Side-chain swaps in a nanobody against a YHS domain-containing protein

The target is a YHS domain-containing protein from a Verrucomicrobiales bacterium: MAQEQKLCPLMIEDEVDPEEFVEYKGKKIYMCCGSCVKKFKKDPDYYVKLTSNLLPQIEKSLLNKKVKLIEQKFCMVYEDRVVSPKSYVHEHNGKKYYFWSSTAIRRFKAKPDFYIERAKKNSNVKKLALKK

The starting nanobody, numbered sequentially along its chain: DVQLVESGGGLVQPGGSLRLSCAASGDTDIIKVMGWYRQAPGKQRELVATITRRGSTEYADSVKGRFTISRDNAKNTVYLQMNSLRPEDTAVYYCNARYTTSSGYSLDYWGQGTLVTVSS

The two are predicted to dock like this:
Amino acid sequence: MAQEQKLCPLMIEDEVDPEEFVEYKGKKIYMCCGSCVKKFKKDPDYYVKLTSNLLPQIEKSLLNKKVKLIEQKFCMVYEDRVVSPKSYVHEHNGKKYYFWSSTAIRRFKAKPDFYIERAKKNSNVKKLALKK
Amino acid sequence: DVQLVESGGGLVQPGGSLRLSCAASGDTDIIKVMGWYRQAPGKQRELVATITRRGSTEYADSVKGRFTISRDNAKNTVYLQMNSLRPEDTAVYYCNARYTTSSGYSLDYWGQGTLVTVSS
């Protein structure tokens, strides 16, 4: 009861669904939906390390030491959706930006300065503070 | 993107019933809330009912007890059961899907609308 996962590590504003989970090194990690389960399985060590602050069941010793987090934590368009180096990518003015979906890239390309400025103000970044 | 297709509108007598359906396709995992709005001639569009992914509902006072919204998440489909219909329910009914975050940012997706006419 005191150490329960409350939020989806991929859609961090959404509550977990107890029927949507994956096994990770002997622990259950819960998601809000099946789409998140599928995305998690594409880069599990990365997502666990990125979101370990949301995963009380995951001790620091279970984190993969070889994983290096990129600077960008969230999709440029969907500010509550995390990204990984394997996420959709688009280069704009010589810089790589990461996205939840190809549709998000299309929205970004329509007004890139708007999304770049909004991403600087994304308060969700504070929720992912890492403990090393 | 998200596409919404409504169905089920038509002509019905007062006191009758209709069931509206709205099927979502595309990037449906971004949808947090779905709902129905309606617009009568000469009036502004108004909320009828909403439902969250987890099933929490909200209704306009004018339809409480008569209309029921429900959701089939596996089919990405929302339904509006309309009972005890009145002439003032006559409107074009629009399906809505919403992405929103705690910062207040939102994206709305709308269907083409389906006409409901309640007349004797």

Every structure here is a computed model, and every outcome is a prediction from those models, not a measurement.

The first variant carries I30K in CDR1, and it ranks far lower than the starting design. The binder's Ile30 rests against target Tyr78, and its backbone hydrogen bonds to target Arg81. With lysine there, the model finds no reliable placement for the nanobody. A likely reason is that a positive charge fits poorly between an aromatic ring and an arginine. The starting design remains the parent sequence.

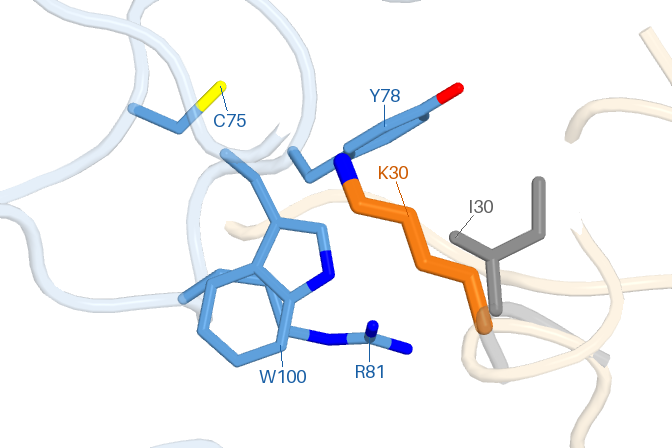
I30K laid onto the earlier pose near target Tyr78, Arg81 and Trp100, with the old side chain gray, the new one orange and target residues blue. Dashes in these pictures mark polar contacts in a single prediction; the description keeps to bonds found in a majority of the models.

With I30V at the same position, computed binding is essentially unchanged. Valine still reaches target Tyr78, so isoleucine's extra carbon seems dispensable. The backbone hydrogen bond to target Arg81 drops out, while the binder's Ser103 gains one to target Arg118. The swap is not kept.

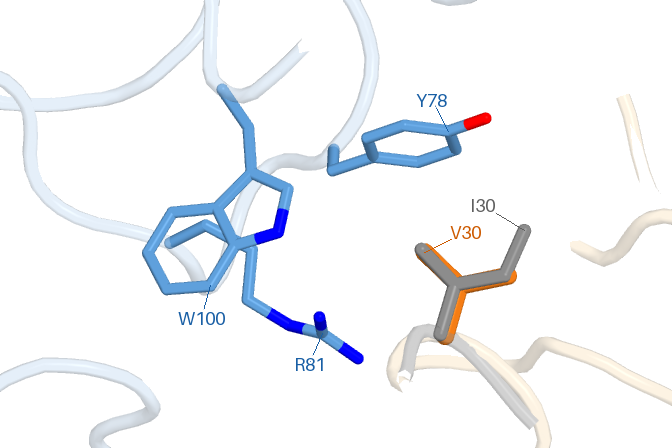
I30V beside target Tyr78, Arg81 and Trp100.

S102K, in CDR3, ranks about level with the parent sequence. The binder's Ser102 hydrogen bonds to target Glu13 through its backbone and its side chain. Lysine keeps the backbone bond and lies against the glutamate, but forms no salt bridge despite the opposite charges. Trading a hydrogen bond for packing appears to be an even exchange, and serine stays.

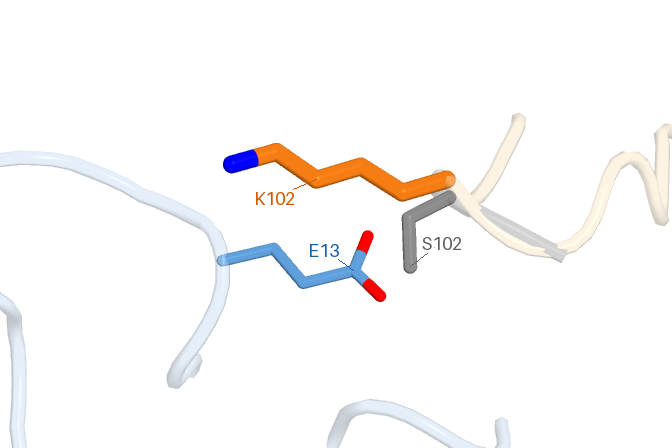
S102K next to target Glu13.

For R54H+T101G, the predicted effect is negative. In CDR2, Arg54 hydrogen bonds to the backbone of target Val16, whereas histidine leans on target Glu15. In CDR3, Thr101 hydrogen bonds to target Glu79 and packs against it and Asp80, whereas glycine only grazes Glu79. The binder's Tyr99 also loses its hydrogen bond to target Asp80. Each swap gives something up, so the cost cannot be assigned to either, and neither is kept.

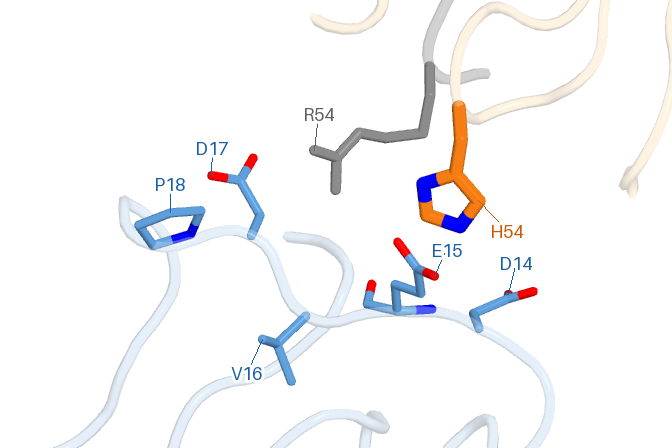
R54H along the target stretch from Asp14 to Pro18.

T100F+L107F, both in CDR3, is computed to be neutral. Binder position 100 makes only glancing contact with target Glu13, whether it holds threonine or phenylalanine. At binder position 107, the ring preserves leucine's packing against target Arg107 and also reaches target Tyr78. The added aromatic bulk brings no net benefit, and the parent sequence stands.

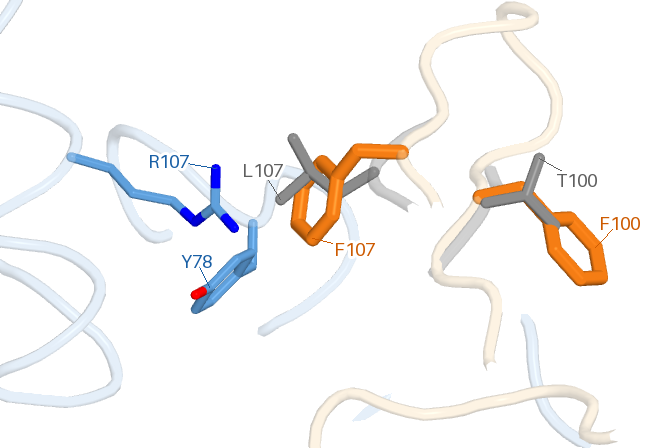
T100F+L107F with target Tyr78 and Arg107.

With T101V, the modelled interface improves. Valine has nearly the shape of threonine, with a methyl in place of the hydroxyl. It gives up the hydrogen bond to target Glu79, keeps the packing against Glu79 and Asp80, and adds packing against target Glu13. Elsewhere, binder Ser103 gains a hydrogen bond to target Arg118, and binder Lys32 loses its salt bridge to Glu13. Acidic side chains have carbon stems as well as charged tips, and covering those stems may be worth more here than the hydroxyl's bond. This variant becomes the parent sequence.

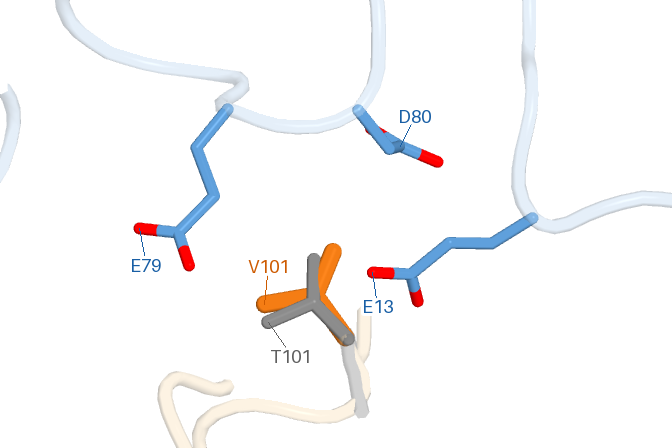
T101V among target Glu13, Glu79 and Asp80.

V101T+L107I sends computed binding sharply down. The restored threonine only skims target Glu13, Glu79 and Asp80, and binder Ser103 loses its bond to target Arg118. Isoleucine still contacts target Arg107, as leucine does. Undoing the valine plausibly explains part of the drop. Isoleucine's branching close to the backbone may add to it, though its contacts show no such cost. The parent sequence keeps Val101 and Leu107.

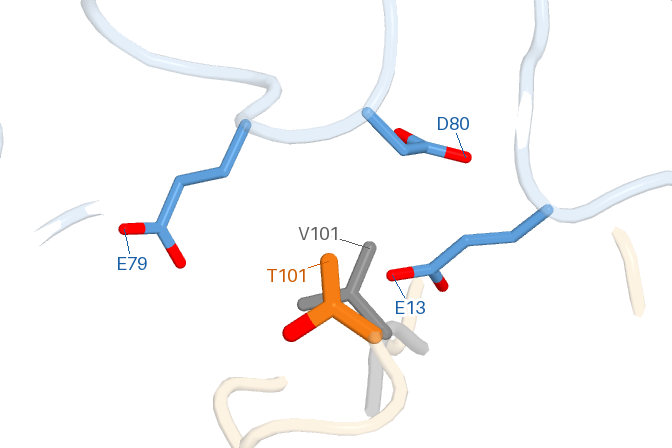
V101T among target Glu13, Glu79 and Asp80.

I30V, now tried alongside Val101, makes no appreciable difference to the ranking. In this parent sequence Ile30 touches target Tyr78 and Arg81, while the shorter valine touches only Tyr78. That suggests the tyrosine is the partner that matters to this side chain. The variant is set aside.

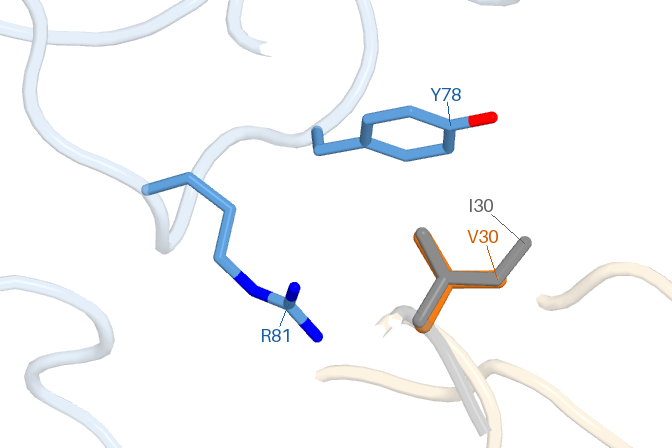
I30V facing target Tyr78 and Arg81.

The CDR3 pair Y99I+S103D is computed to be strongly unfavorable. The binder's Tyr99 lies against target Tyr78 and hydrogen bonds to target Asp80 and the backbone of Glu79, while binder Ser103 bonds to target Glu79 and Arg118. The variant has no trustworthy pose from which to read new contacts. Isoleucine lacks both the ring and the hydroxyl, and aspartate would bring a negative charge close to Glu79, so either could be responsible. Both are discarded.

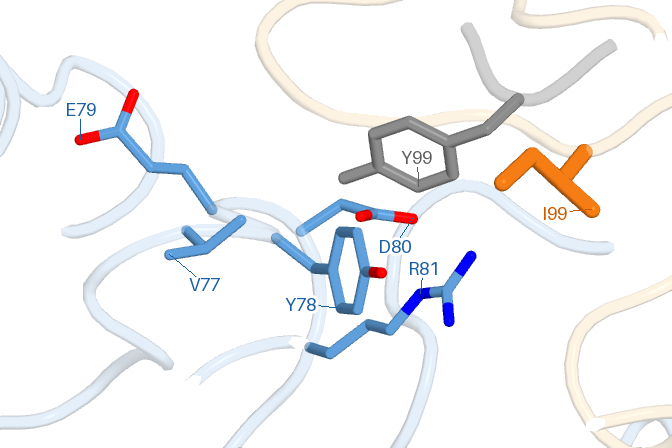
Y99I beside the target loop from Val77 to Arg81.

I30S+Y99F ranks far below the parent sequence. The model cannot settle on a binding arrangement, so the explanation rests on the old contacts. Serine offers little nonpolar surface where binder Ile30 meets target Tyr78 and Arg81. Phenylalanine keeps the ring of binder Tyr99, but has no hydroxyl to offer target Asp80 or the Glu79 backbone. Both swaps bear on the same target loop, their effects cannot be separated, and neither goes forward.

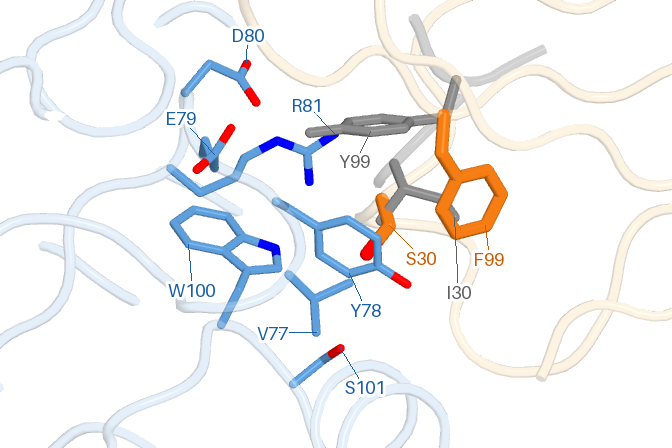
I30S+Y99F with target Val77 through Arg81, Trp100 and Ser101.

The predicted effect of D27T+L107S is strongly negative. In the parent sequence, Asp27 of CDR1 touches and hydrogen bonds to target Thr103, and the binder's Leu107 lies along target Arg107. The variant cannot be placed with any certainty. Threonine removes the carboxylate and serine removes most of a hydrophobic side chain, so either or both may loosen the hold on this target helix. The parent sequence is unchanged.

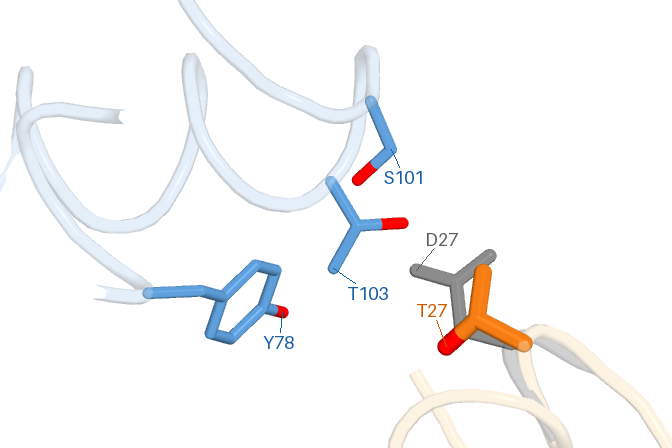
D27T laid onto the earlier pose near target Tyr78, Ser101 and Thr103.

Computed binding goes up with D27E+I30V. Where the binder's Asp27 engages only target Thr103, glutamate, one methylene longer, hydrogen bonds to target Tyr78 and Ser101 and packs against Tyr78 and Thr103. Binder Val30 holds on to Tyr78 and lets go of target Arg81. Because I30V alone is neutral in this same background, the gain most likely comes from glutamate's longer reach, although the swaps could cooperate. Both join Val101 in the new parent sequence.

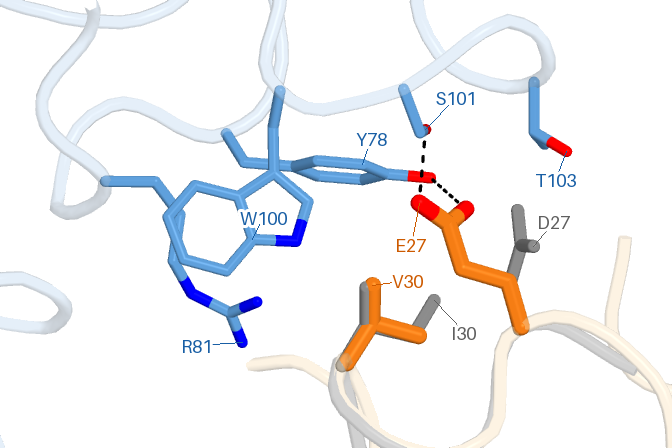
D27E+I30V with target Tyr78, Arg81, Trp100, Ser101 and Thr103.

With V30G, the modelled interface deteriorates severely. Glycine removes the side chain that sits against target Tyr78, and no dependable pose remains. It may also make CDR1 more flexible. Taken with the lysine result and the equivalence of isoleucine and valine, this points to a need for a modest hydrophobic side chain at binder position 30. Valine stays.

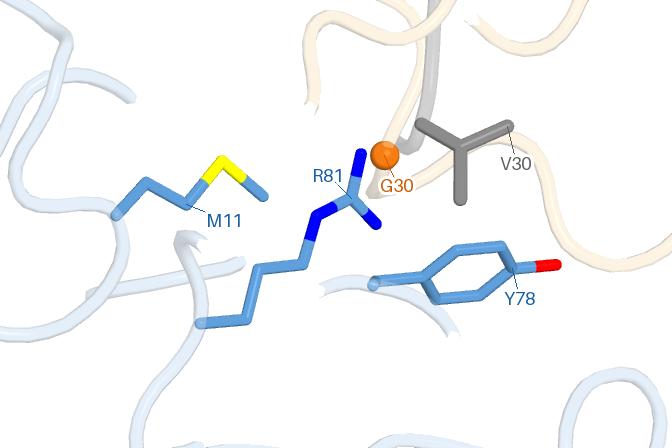
V30G near target Met11, Tyr78 and Arg81.

V101A ranks lower than the parent sequence. Valine fits against target Glu13, Glu79 and Asp80, while alanine merely brushes the glutamates. Binder Lys32 shifts a salt bridge from target Asp14 to Glu13, and binder Tyr99 stops packing against Asp80. Alanine is nonpolar too, so valine's advantage seems to depend on filling the space as well. The swap is dropped.

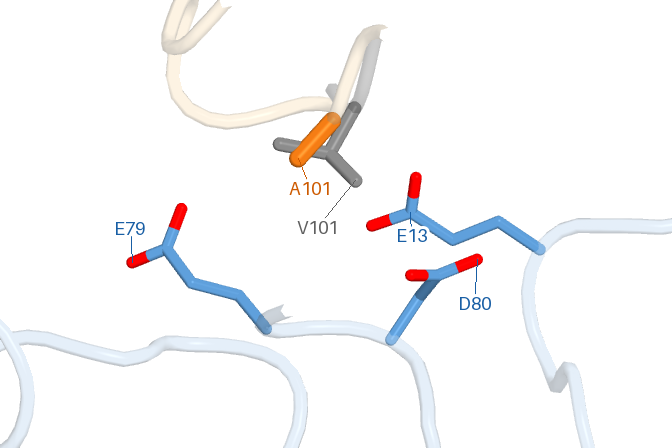
V101A among target Glu13, Glu79 and Asp80.

S103N+Y105W, in CDR3, is computed to be unfavorable. Asparagine preserves serine's hydrogen bond to target Glu79. The binder's Tyr105 nestles against target Phe114, Tyr115 and Arg118 and hydrogen bonds to Tyr115; tryptophan loses that bond and the Phe114 contact while picking up target Val77. Binder Lys32 again moves from target Asp14 to Glu13, and binder Val101 loses touch with Glu13. A poorer fit of the larger ring is plausible, but neither swap is tested alone, and neither is retained.

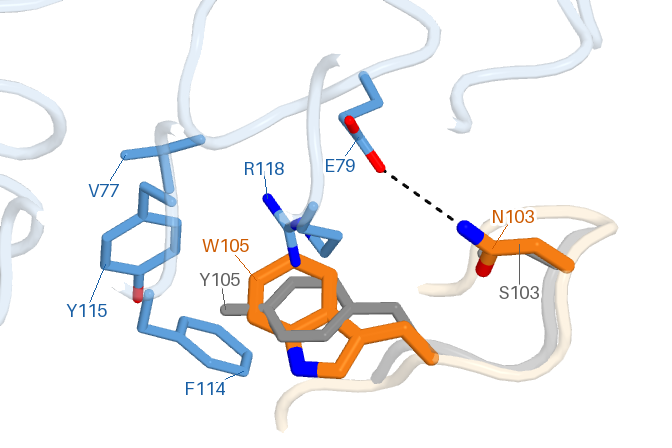
S103N+Y105W with target Val77, Glu79, Phe114, Tyr115 and Arg118.

For V30W+V101K, computed binding goes down steeply. In the parent sequence, Val30 meets target Tyr78 and Val101 meets target Glu13, Glu79 and Asp80. The variant yields no credible complex. Lysine might look like a match for that acidic patch, but both new side chains are much larger than valine and may not fit. Either could cause the loss, and both valines remain.

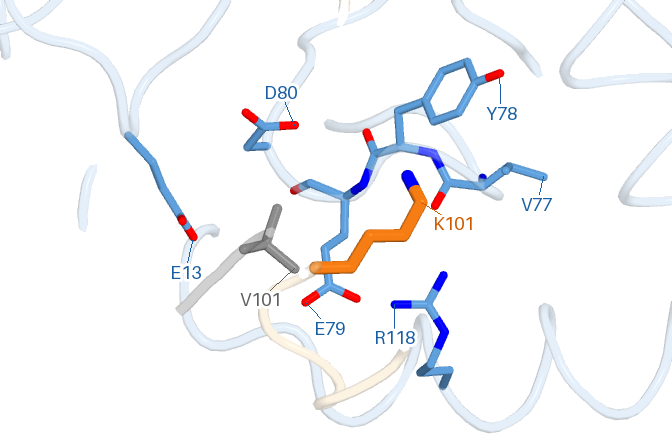
V101K laid onto the earlier pose near target Glu13, Tyr78, Glu79 and Asp80.

E27D+L107I has a negative predicted effect. The shorter aspartate falls back on target Thr103 and gives up target Tyr78 and Ser101. Isoleucine maintains contact with target Arg107, while packing is lost between binder Tyr99 and target Asp80 and between binder Tyr105 and target Tyr115. The result agrees with the idea that reach matters at binder position 27, though isoleucine may contribute. The parent sequence is retained.

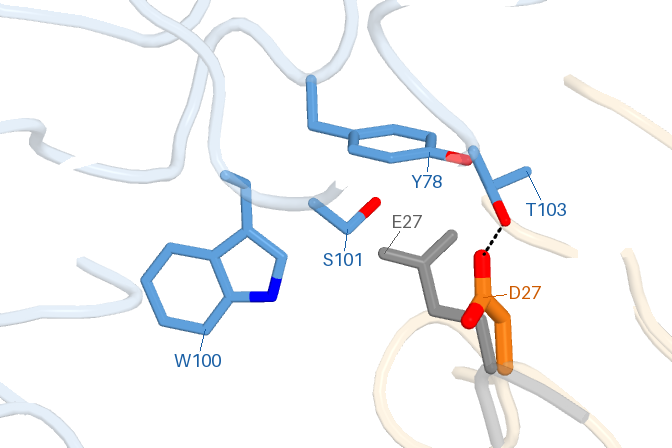
E27D beside target Tyr78, Trp100, Ser101 and Thr103.

E27G+Y109E ranks far lower than the parent sequence. No convincing pose emerges, but the old contacts suggest possible causes. Glycine removes the side chain that engages target Tyr78, Ser101 and Thr103. At the end of CDR3, the binder's Tyr109 hydrogen bonds to target Arg107. Glutamate could in principle pair with that arginine, but whether it does harm or simply fails to compensate is unresolved. Neither swap is adopted.

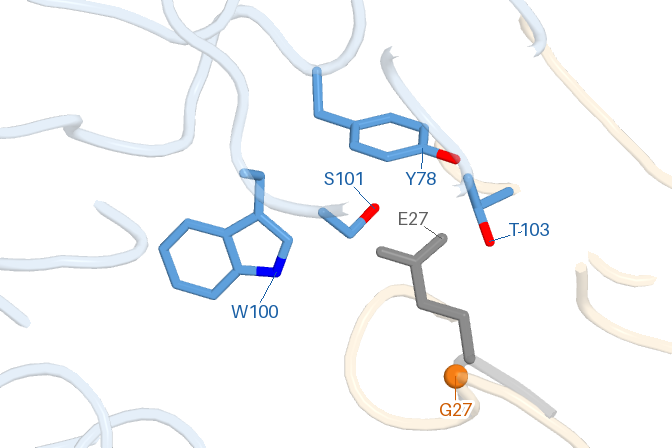
E27G beside target Tyr78, Trp100, Ser101 and Thr103.

The best design overall carries D27E+I30V+T101V. It ranks far higher than the starting nanobody, and its interface is predicted with confidence.

Its sequence is: DVQLVESGGGLVQPGGSLRLSCAASGETDVIKVMGWYRQAPGKQRELVATITRRGSTEYADSVKGRFTISRDNAKNTVYLQMNSLRPEDTAVYYCNARYTVSSGYSLDYWGQGTLVTVSS

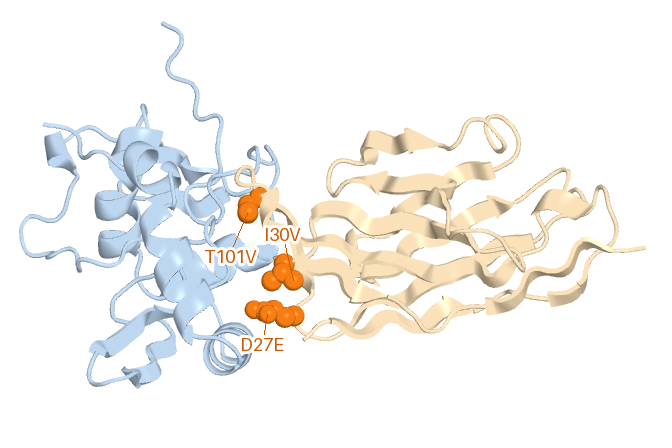
The whole final complex, with the target pale blue, the binder pale orange and the side chains changed by D27E+I30V+T101V as orange spheres.

The predictions favor a binder that grips the target loop from Tyr78 to Arg81 with both CDR1 and CDR3. Binder position 27 does best with glutamate, long enough to hydrogen bond to target Tyr78 and Ser101. Position 30 calls for a compact hydrophobic side chain against Tyr78, with valine and isoleucine serving about equally. Position 101 prefers valine to threonine or alanine, even though its target neighbors are all acidic.

Around these, the favored models keep binder Tyr99 bonded to the same loop, binder Tyr105 against the target helix bearing Phe114, Tyr115 and Arg118, and binder Leu107 and Tyr109 on target Arg107. The evidence for these comes only from paired swaps. Salt bridges link binder Asp1 to target Arg106 and Arg107, binder Asp29 to target Arg81, binder Lys32 to target Asp14 and Asp80, and binder Arg53 to target Asp14, but no swap tests them.

The predictions argue against lysine or glycine at binder position 30 and against shrinking position 101. More tentatively, they disfavor shortening position 27, replacing the interface tyrosines, or enlarging positions 30 and 101 together. Lysine at 102, or phenylalanines at 100 and 107, are tolerated without benefit. The computed gains at this site come from small adjustments of length and polarity in side chains that already touch the target.